# Single replacements in a minibinder against a Nudix hydrolase domain-containing protein

The target was a Nudix hydrolase domain-containing protein.

Target sequence: MKRINYNDEDILDHHGVAAVIKNENGEILIQEHTKYGFWTIPVGKVKNGQDIFDGLRQEIREECNIKIEKADEIKFKKYTYNRAGNSVTVSSHLFEVKKYSGVVKNNEPEKHKQQIFLPLEKIKQLPYLSDLTLLYLDILGFKETRISLI

Starting minibinder sequence: SEEEARYRAELRALLEELNELIEERPDESVEERIERHRRQLEVAERIIEILKQMDVPEATLEELESLYEAARESRFSRDFMAMFNNALVDYLEQ

Modelled complex:
Amino acid sequence: MKRINYNDEDILDHHGVAAVIKNENGEILIQEHTKYGFWTIPVGKVKNGQDIFDGLRQEIREECNIKIEKADEIKFKKYTYNRAGNSVTVSSHLFEVKKYSGVVKNNEPEKHKQQIFLPLEKIKQLPYLSDLTLLYLDILGFKETRISLI
Amino acid sequence: SEEEARYRAELRALLEELNELIEERPDESVEERIERHRRQLEVAERIIEILKQMDVPEATLEELESLYEAARESRFSRDFMAMFNNALVDYLEQ
């Protein structure tokens, strides 16, 4: 019987953040994952003790080269699981960016082979979307079968 | 008992199947990866069904059920399946 390694940092009491970023035409910033081939709105991980908005700003600056000036949290999800007698919590925060400065640039091209603005109708047609992208579509009233790759 | 030995043998076979399904496959398409994840959840569900027929401590079953549900709901689903696998190994090695 084999034990399988996993990364405790990814799942121990820290927060995922995701950002809906629109251009002047209302198109949504979306990224194609180089390794796994799914499409996602920008996402990042915030370590324990970091302020959630600071984490969001840092991740989006690192990935997308822009400075978020105003964002509203539009959804919060929380998972709780038991492991070795402990209750462990993981959370995810979905933001709609209301104001940003700078020009979008793919600062992590090895991770995302594309970073583009697409209209909602094109995003709905993409074959594989991240869980937080699907969550956004659900909030907009477009029910999709959940398909999560990560 | 003879019945428990049969259940434990079946769980070991399912665990071997789960181990193979969790292993990374570098040439895998996105569609194949989605199907592989779906099969992982199927195997885990069968493991839970067998455990419910056994005299398993409540805490063990609750842990495995919570990890299965987390894997269904989370973008960290591989890590939750790895935890599920390891919790089952912990039980079987007792």
């Amino acid at each position: 019987m084999k034990r399988i390694n996993y990364n405790d940092e990814d799942i121990l009491d820290h927060h995922g953040v995701a950002a809906v970023i629109k251009n002047e035409n209302g198109e949504i910033l979306i990224q194609e994952h180089t390794k796994y081939g799914f499409w996602t709105i920008p996402v990042g991980k915030v370590k324990n003790g970091q302020d959630i908005f600071d984490g969001l700003r840092q991740e989006i600056r690192e990935e997308c080269n822009i400075k978020i000036e105003k964002a509203d949290e539009i959804k919060f999800k929380k998972y709780t699981y038991n492991r070795a007698g402990n209750s462990v919590t993981v959370s995810s925060h979905l933001f709609e960016v209301k104001k940003y400065s700078g020009v979008v640039k793919n600062n992590e091209p090895e991770k995302h082979k594309q970073q583009i603005f697409l209209p909602l109708e094109k995003i709905k047609q993409l074959p594989y979307l991240s869980d937080l992208t699907l969550l956004y579509l659900d909030i907009l009233g477009f029910k999709e079968t959940r398909i999560s790759l990560i | 008992s003879e019945e428990e030995a049969r259940y434990r043998a079946e769980l070991r076979a399912l665990l071997e199947e789960l181990n193979e399904l969790i292993e990374e496959r570098p040439d895998e398409s996105v569609e194949e990866r989605i199907e592989r994840h779906r099969r992982q959840l199927e195997v885990a569900e069968r493991i839970i069904e067998i455990l419910k027929q056994m005299d398993v401590p409540e805490a063990t079953l609750e842990e495995l059920e919570s990890l299965y549900e987390a894997a269904r709901e989370s973008r960290f689903s591989r890590d939750f399946m790895a935890m599920f696998n390891n919790a089952l190994v912990d039980y079987l090695e007792q």

All structures and outcomes described here came from computed models of the complex, and none was measured.

## 1. E93D

Glu93, in the binder's fourth helix, lay against target Met1 and formed a salt bridge with target Arg3. With aspartate there, the mutant ranked about level with the starting design, which was retained. Asp93 kept the salt bridge but lost Met1, suggesting that this bit of packing contributed little.

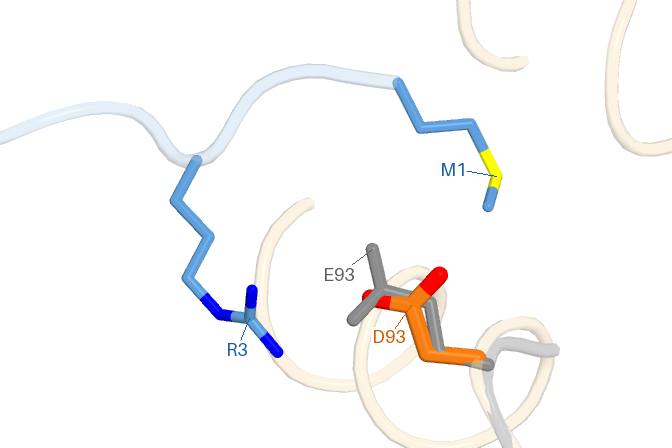
E93D is shown with target Met1 and Arg3, with the old side chain in gray, the new one in orange and the target's residues in blue. Throughout, dashed lines are the polar contacts of just the one model drawn; only those that persist from model to model count as bonds in the text.

## 2. L15F

Leu15 in the binder's first helix also touched target Met1. Replacing it with phenylalanine was computed to be roughly neutral, and leucine stayed. The ring met the same methionine and found no further partner, so either hydrophobic side chain seemed adequate.

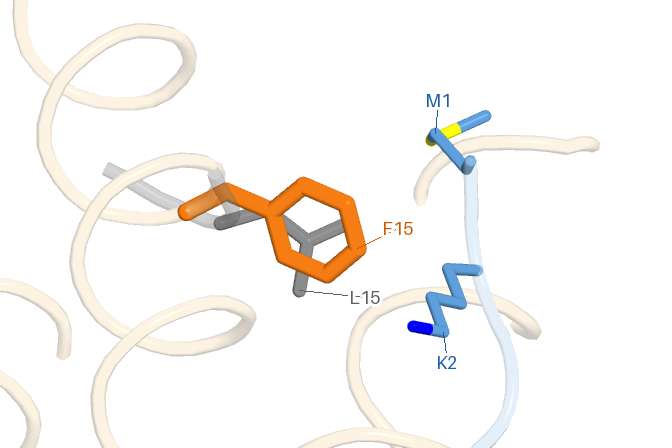
L15F is shown beside target Met1 and Lys2.

## 3. A70E

Ala70, in the binder's third helix, only grazed target Tyr81. The glutamate mutant scored below the starting design. It could not be placed reliably on the target, so its contacts were unknown. One possibility is that a longer, charged side chain was hard to accommodate beside the aromatic ring.

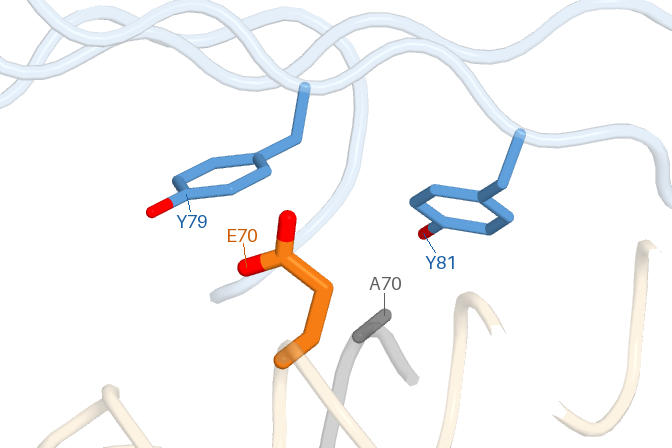
A70E is shown with target Tyr79 and Tyr81.

## 4. E63I

Binder Glu63, in the third helix, rested against target Asn82 and Arg83, forming a salt bridge with that arginine and a hydrogen bond to the backbone of target Ala84. Isoleucine in its place was expected to reduce affinity and was set aside. The model gave no dependable binding arrangement. Isoleucine can make neither polar interaction, which probably accounted for the setback.

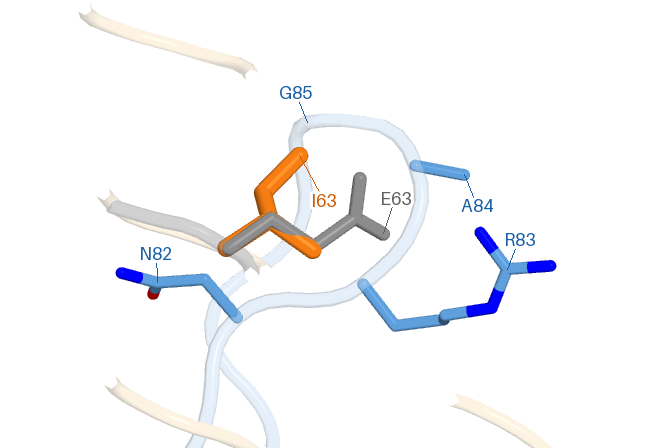
The E63I mutant is laid onto the earlier design's pose, near target Asn82, Arg83, Ala84 and Gly85.

## 5. D90W

Asp90 in the binder's fourth helix formed salt bridges with target Arg3 and Arg83. Its replacement by tryptophan was computed to be unfavorable, so aspartate remained. How this mutant would sit on the target was uncertain, but a bulky neutral ring was presumably a poor substitute for a carboxylate shared between positive charges.

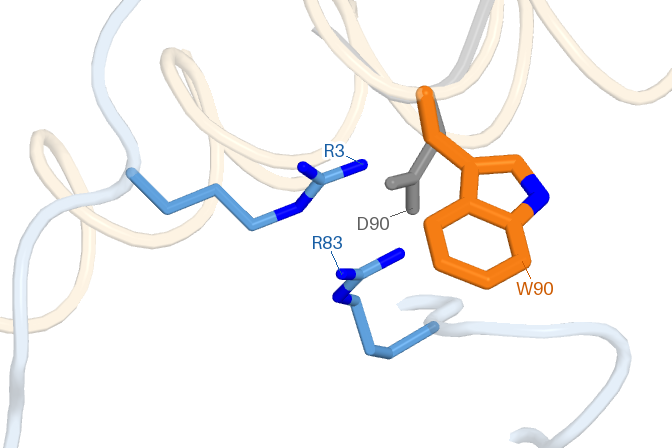
The D90W mutant is superimposed on the earlier design's pose, with target Arg3 and Arg83.

## 6. S66D

Binder Ser66, in the third helix, touched target Tyr81 and hydrogen-bonded to the backbone of target Asn82. The aspartate mutant scored about the same as the starting design and was not taken forward.

Asp66 had no persistent partner, and binder Glu63 lost its hydrogen bond to target Ala84. Farther along the helix, binder Glu73 gained a salt bridge with target Lys77 and a hydrogen bond to target Tyr79. The gains and losses may have cancelled.

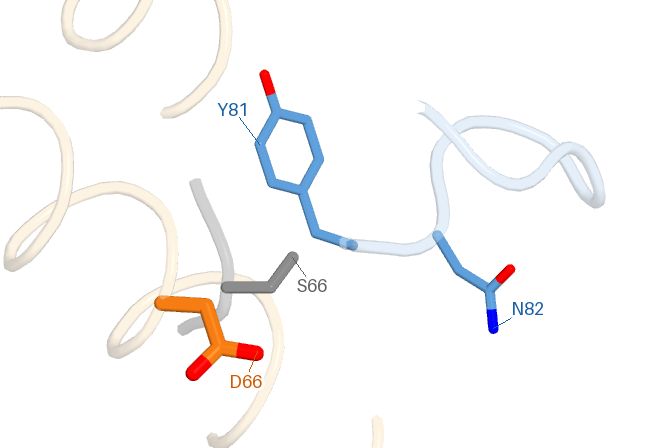
S66D is shown next to target Tyr81 and Asn82.

## 7. L92F

Leu92, near the binder's C terminus, was another neighbor of target Met1. Phenylalanine here was expected neither to help nor to hurt appreciably, and the starting design stood. Phe92 still lay against the methionine, while binder Glu93 lost its contact with it. As at binder position 15, a larger hydrophobic group apparently offered no net benefit.

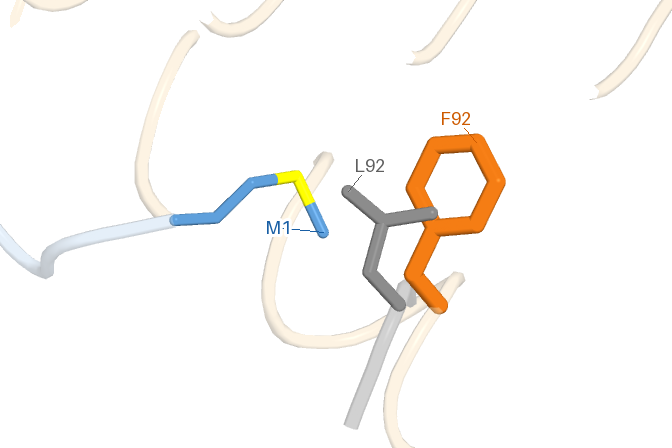
L92F is shown with target Met1.

## 8. E63Y

This replacement put tyrosine at binder position 63, where glutamate had engaged target Asn82, the charge of Arg83 and the backbone of Ala84. The mutant ranked worse than the starting design, and no trustworthy model of its complex emerged. Tyrosine can donate or accept hydrogen bonds and stack against arginine, yet like isoleucine it fell short. Together, the results suggested that the carboxylate mattered.

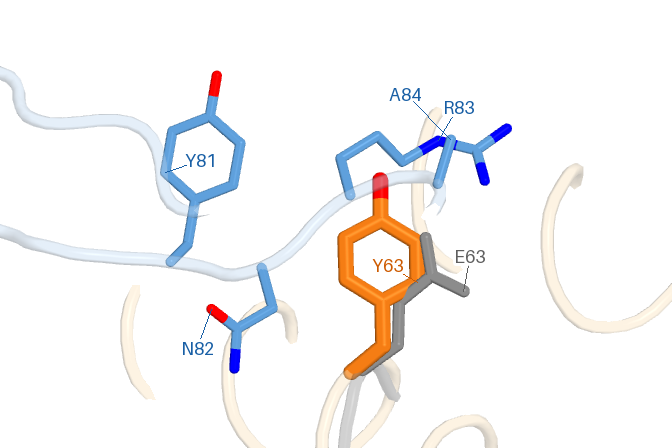
The E63Y mutant is laid onto the earlier design's pose, beside target Tyr81, Asn82, Arg83 and Ala84.

## 9. V89Q

Val89 in the binder's fourth helix nestled against target Met1 and Arg3. Changing it to glutamine was expected to hurt binding, and valine was kept. The mutant's placement was too uncertain for its contacts to be read. A compact nonpolar group may suit the methionine and the arginine's aliphatic stem better than a flexible amide does.

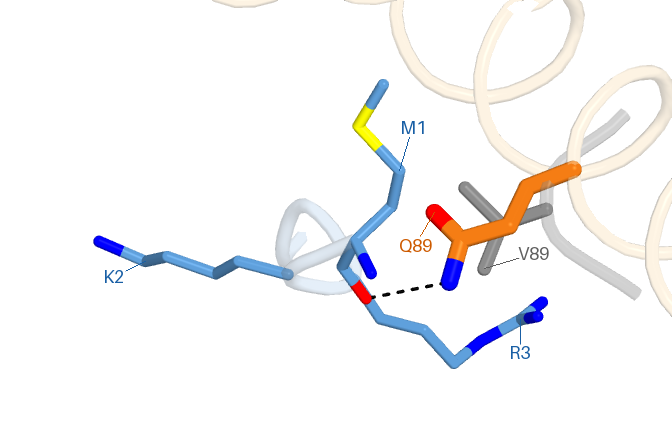
V89Q is shown with target Met1, Lys2 and Arg3.

## 10. I34H

Ile34, in the binder's second helix, contacted target Tyr128 and Leu149. The histidine mutant scored far above the starting design and became the best design so far.

His34 kept the same partners, and the contact changes lay elsewhere. Target Tyr79 gained packing from binder Ala70 and a hydrogen bond from binder Ser74, while losing packing from binder Glu73. Binder Phe80 reached target Ile11, and binder Asp79 was no longer close to the like charge of target Asp10. A flat, polar ring may have fitted better beside the tyrosine and let the binder settle differently, although the local contacts did not explain so large a gain.

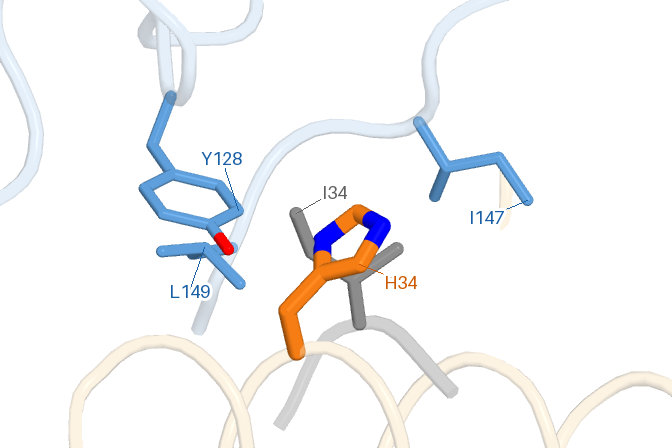
I34H is shown with target Tyr128, Ile147 and Leu149.

## 11. R33S

In the design carrying I34H, the binder's adjacent Arg33 leaned on target Tyr36. Shortening it to serine was computed to be strongly unfavorable, and arginine stayed.

Ser33 made no lasting contact with the target. Binder Glu24 gained a salt bridge with target Lys35 and binder Met83 touched target Ile11, but binder Asp79 again approached target Asp10. The lost packing on the tyrosine, perhaps together with that renewed repulsion, likely outweighed the additions.

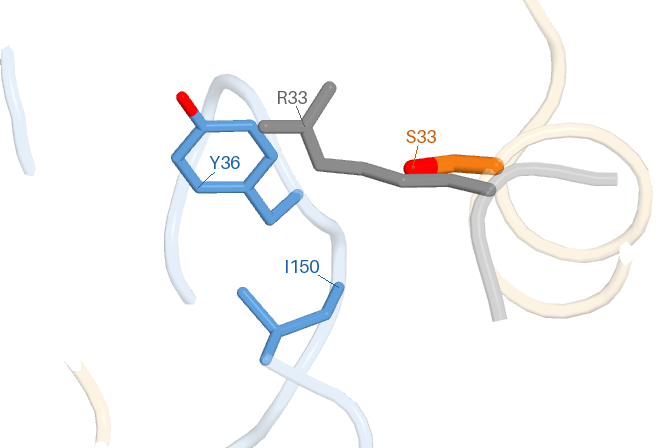
R33S is shown near target Tyr36 and Ile150.

## 12. L67F

Leu67 in the binder's third helix sat against target Tyr81. With phenylalanine there, the mutant ranked far worse than the best design so far. Phe67 kept that contact and added target Asn82, while binder Asn19 lost its contact with target Ile4. The larger, more rigid group may have shifted the binder's seating, so reaching an extra residue need not have meant a better fit.

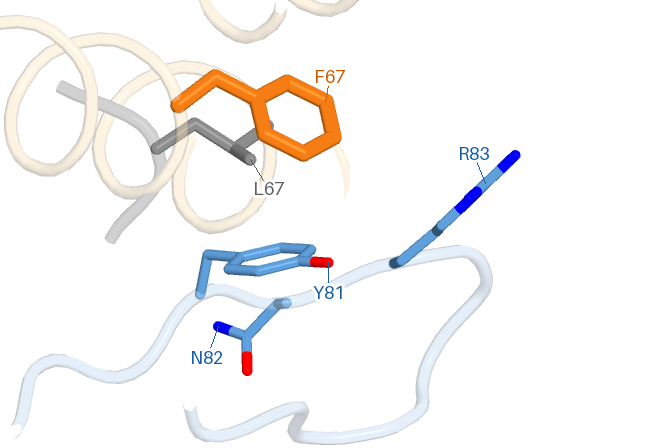
L67F is shown with target Tyr81, Asn82 and Arg83.

## 13. N86L

Binder Asn86, in the fourth helix, lay along target Arg3 and hydrogen-bonded to the backbone of target Ile4. Leucine at this position was expected to reduce affinity greatly and was not adopted. The prediction did not settle on a credible complex. Leucine is close to asparagine in size but has no side-chain amide, so the missing hydrogen bond was a plausible cause.

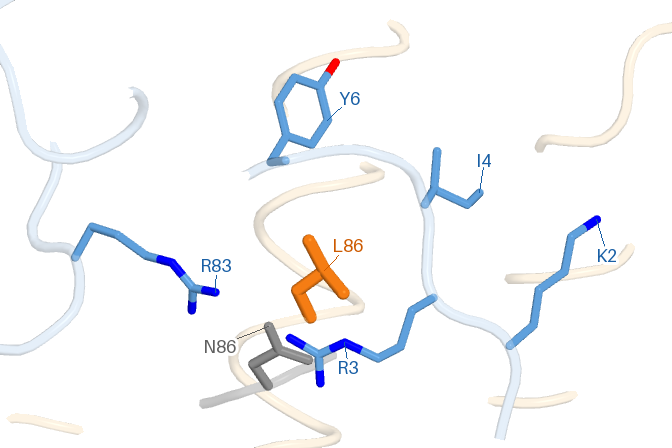
N86L is shown among target Lys2, Arg3, Ile4, Tyr6 and Arg83.

## 14. R75D

Arg75, in the loop between the binder's third and fourth helices, used its own backbone to hydrogen-bond with target Asp131. The aspartate replacement was expected to enhance affinity, and it joined I34H in the best design so far.

Asp75 fitted against target Ser130, Asp131 and Ile150, with hydrogen bonds to the target's Asp131 backbone and Ser148. Binder His37 gained packing on target Leu149 and a hydrogen bond to its backbone, and binder Glu73 again lay against target Tyr79. Binder Ser74 lost its hydrogen bond to that tyrosine, while binder Asn19 and Phe76 parted from target Ile4 and Asp10, respectively. A short hydrogen-bond acceptor seemed to suit this site, despite the nearby acid on the target.

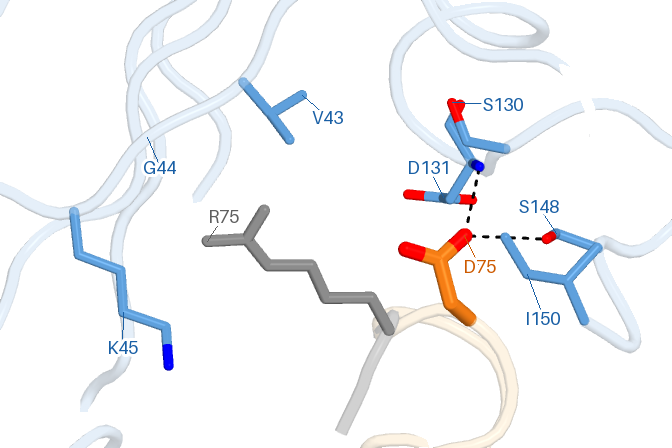
R75D is shown with surrounding target residues, including Ser130, Asp131, Ser148 and Ile150.

## 15. L67E

Binder Leu67, still resting on target Tyr81, was replaced with glutamate. This mutant scored far below the best design so far and was dropped.

Glu67 left the tyrosine and only brushed target Asn82. Binder Arg33 lost a hydrogen bond to the backbone of target Ile150, binder Glu73 lost its packing and backbone hydrogen bond with target Lys77, and binder Asp75 came near the charge of target Asp131. New contacts from binder Phe76 to target Asp10 and from binder Asp79 to the backbone of target Asn7 evidently did not compensate. Taken with L67F, this pointed to a preference for a medium-sized aliphatic side chain.

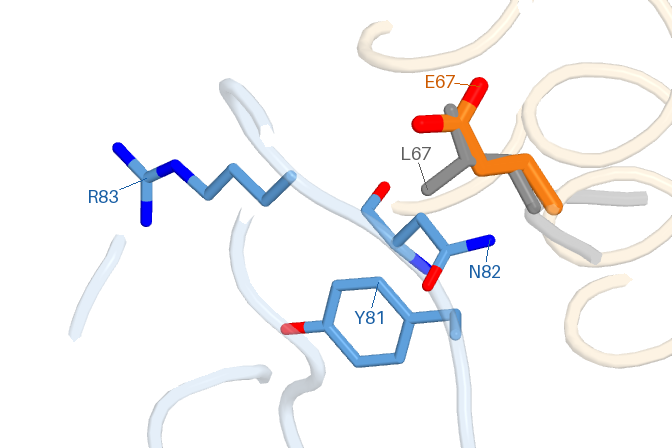
L67E is shown beside target Tyr81, Asn82 and Arg83.

## 16. E73Q

Glu73, in the binder's third helix, touched target Lys77 and Tyr79. It held the lysine through both a backbone hydrogen bond and a salt bridge, but also sat near the negative charge of target Asp131. The glutamine mutant ranked better than the best design so far, and the replacement was kept.

Gln73 preserved the packing and the backbone hydrogen bond, and binder Met83 gained contact with target Arg83. Removing the charge eliminated both the salt bridge and this residue's repulsion with target Asp131, and the relief was probably worth more than the lost attraction.

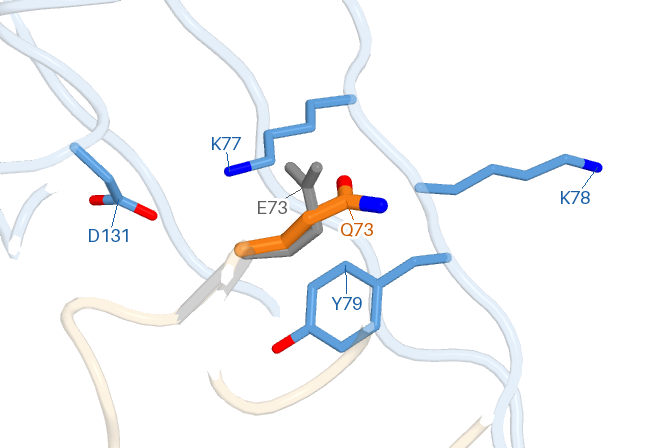
E73Q is shown with target Lys77, Lys78, Tyr79 and Asp131.

## The final design and what the target favored

The best design overall carried I34H, R75D and E73Q. It ranked far better than the starting design, and its interface was predicted with confidence.

Final sequence: SEEEARYRAELRALLEELNELIEERPDESVEERHERHRRQLEVAERIIEILKQMDVPEATLEELESLYEAARQSDFSRDFMAMFNNALVDYLEQ

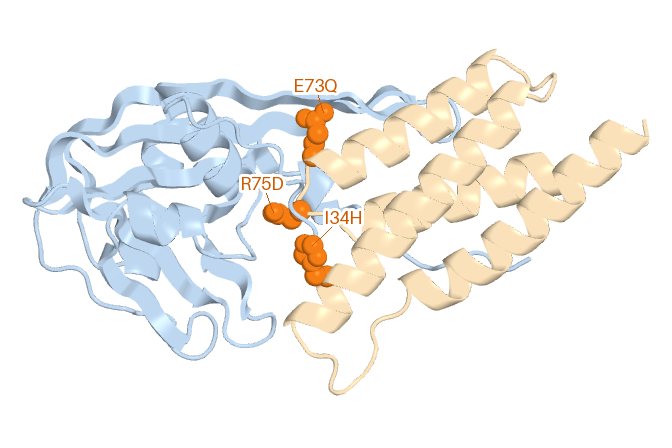
The whole final complex is shown with the target in pale blue, the binder in pale orange and the side chains changed by I34H, E73Q and R75D as orange spheres.

Along the target's N-terminal segment, the predictions favored keeping the binder's Asn86 to hydrogen-bond with the backbone and its compact, nonpolar Val89 for packing. Around target Arg83, they favored acidic side chains at binder positions 63 and 90. Beside target Tyr81, they preferred a medium aliphatic residue at binder position 67, and alanine over glutamate at 70. Binder positions 15, 92 and 93, around target Met1, tolerated the conservative replacements tried without benefiting from them.

The predicted gains came from positions facing the target's C-terminal region. Histidine was preferred at binder position 34, against target Tyr128 and Leu149, with binder Arg33 retained to reach target Tyr36. A short hydrogen-bond acceptor suited binder position 75, and a neutral amide suited 73. Charge alone was an imperfect guide, since binder Asp75 lay close to target Asp131 in the final model, where its hydrogen bonds presumably offset the repulsion.

On the binder, the predictions argued against trading the polar groups at 63, 86 and 90 for hydrophobic or aromatic ones, cutting position 33 back to serine, adding bulk or negative charge at 67, and placing longer polar side chains at 70 or 89.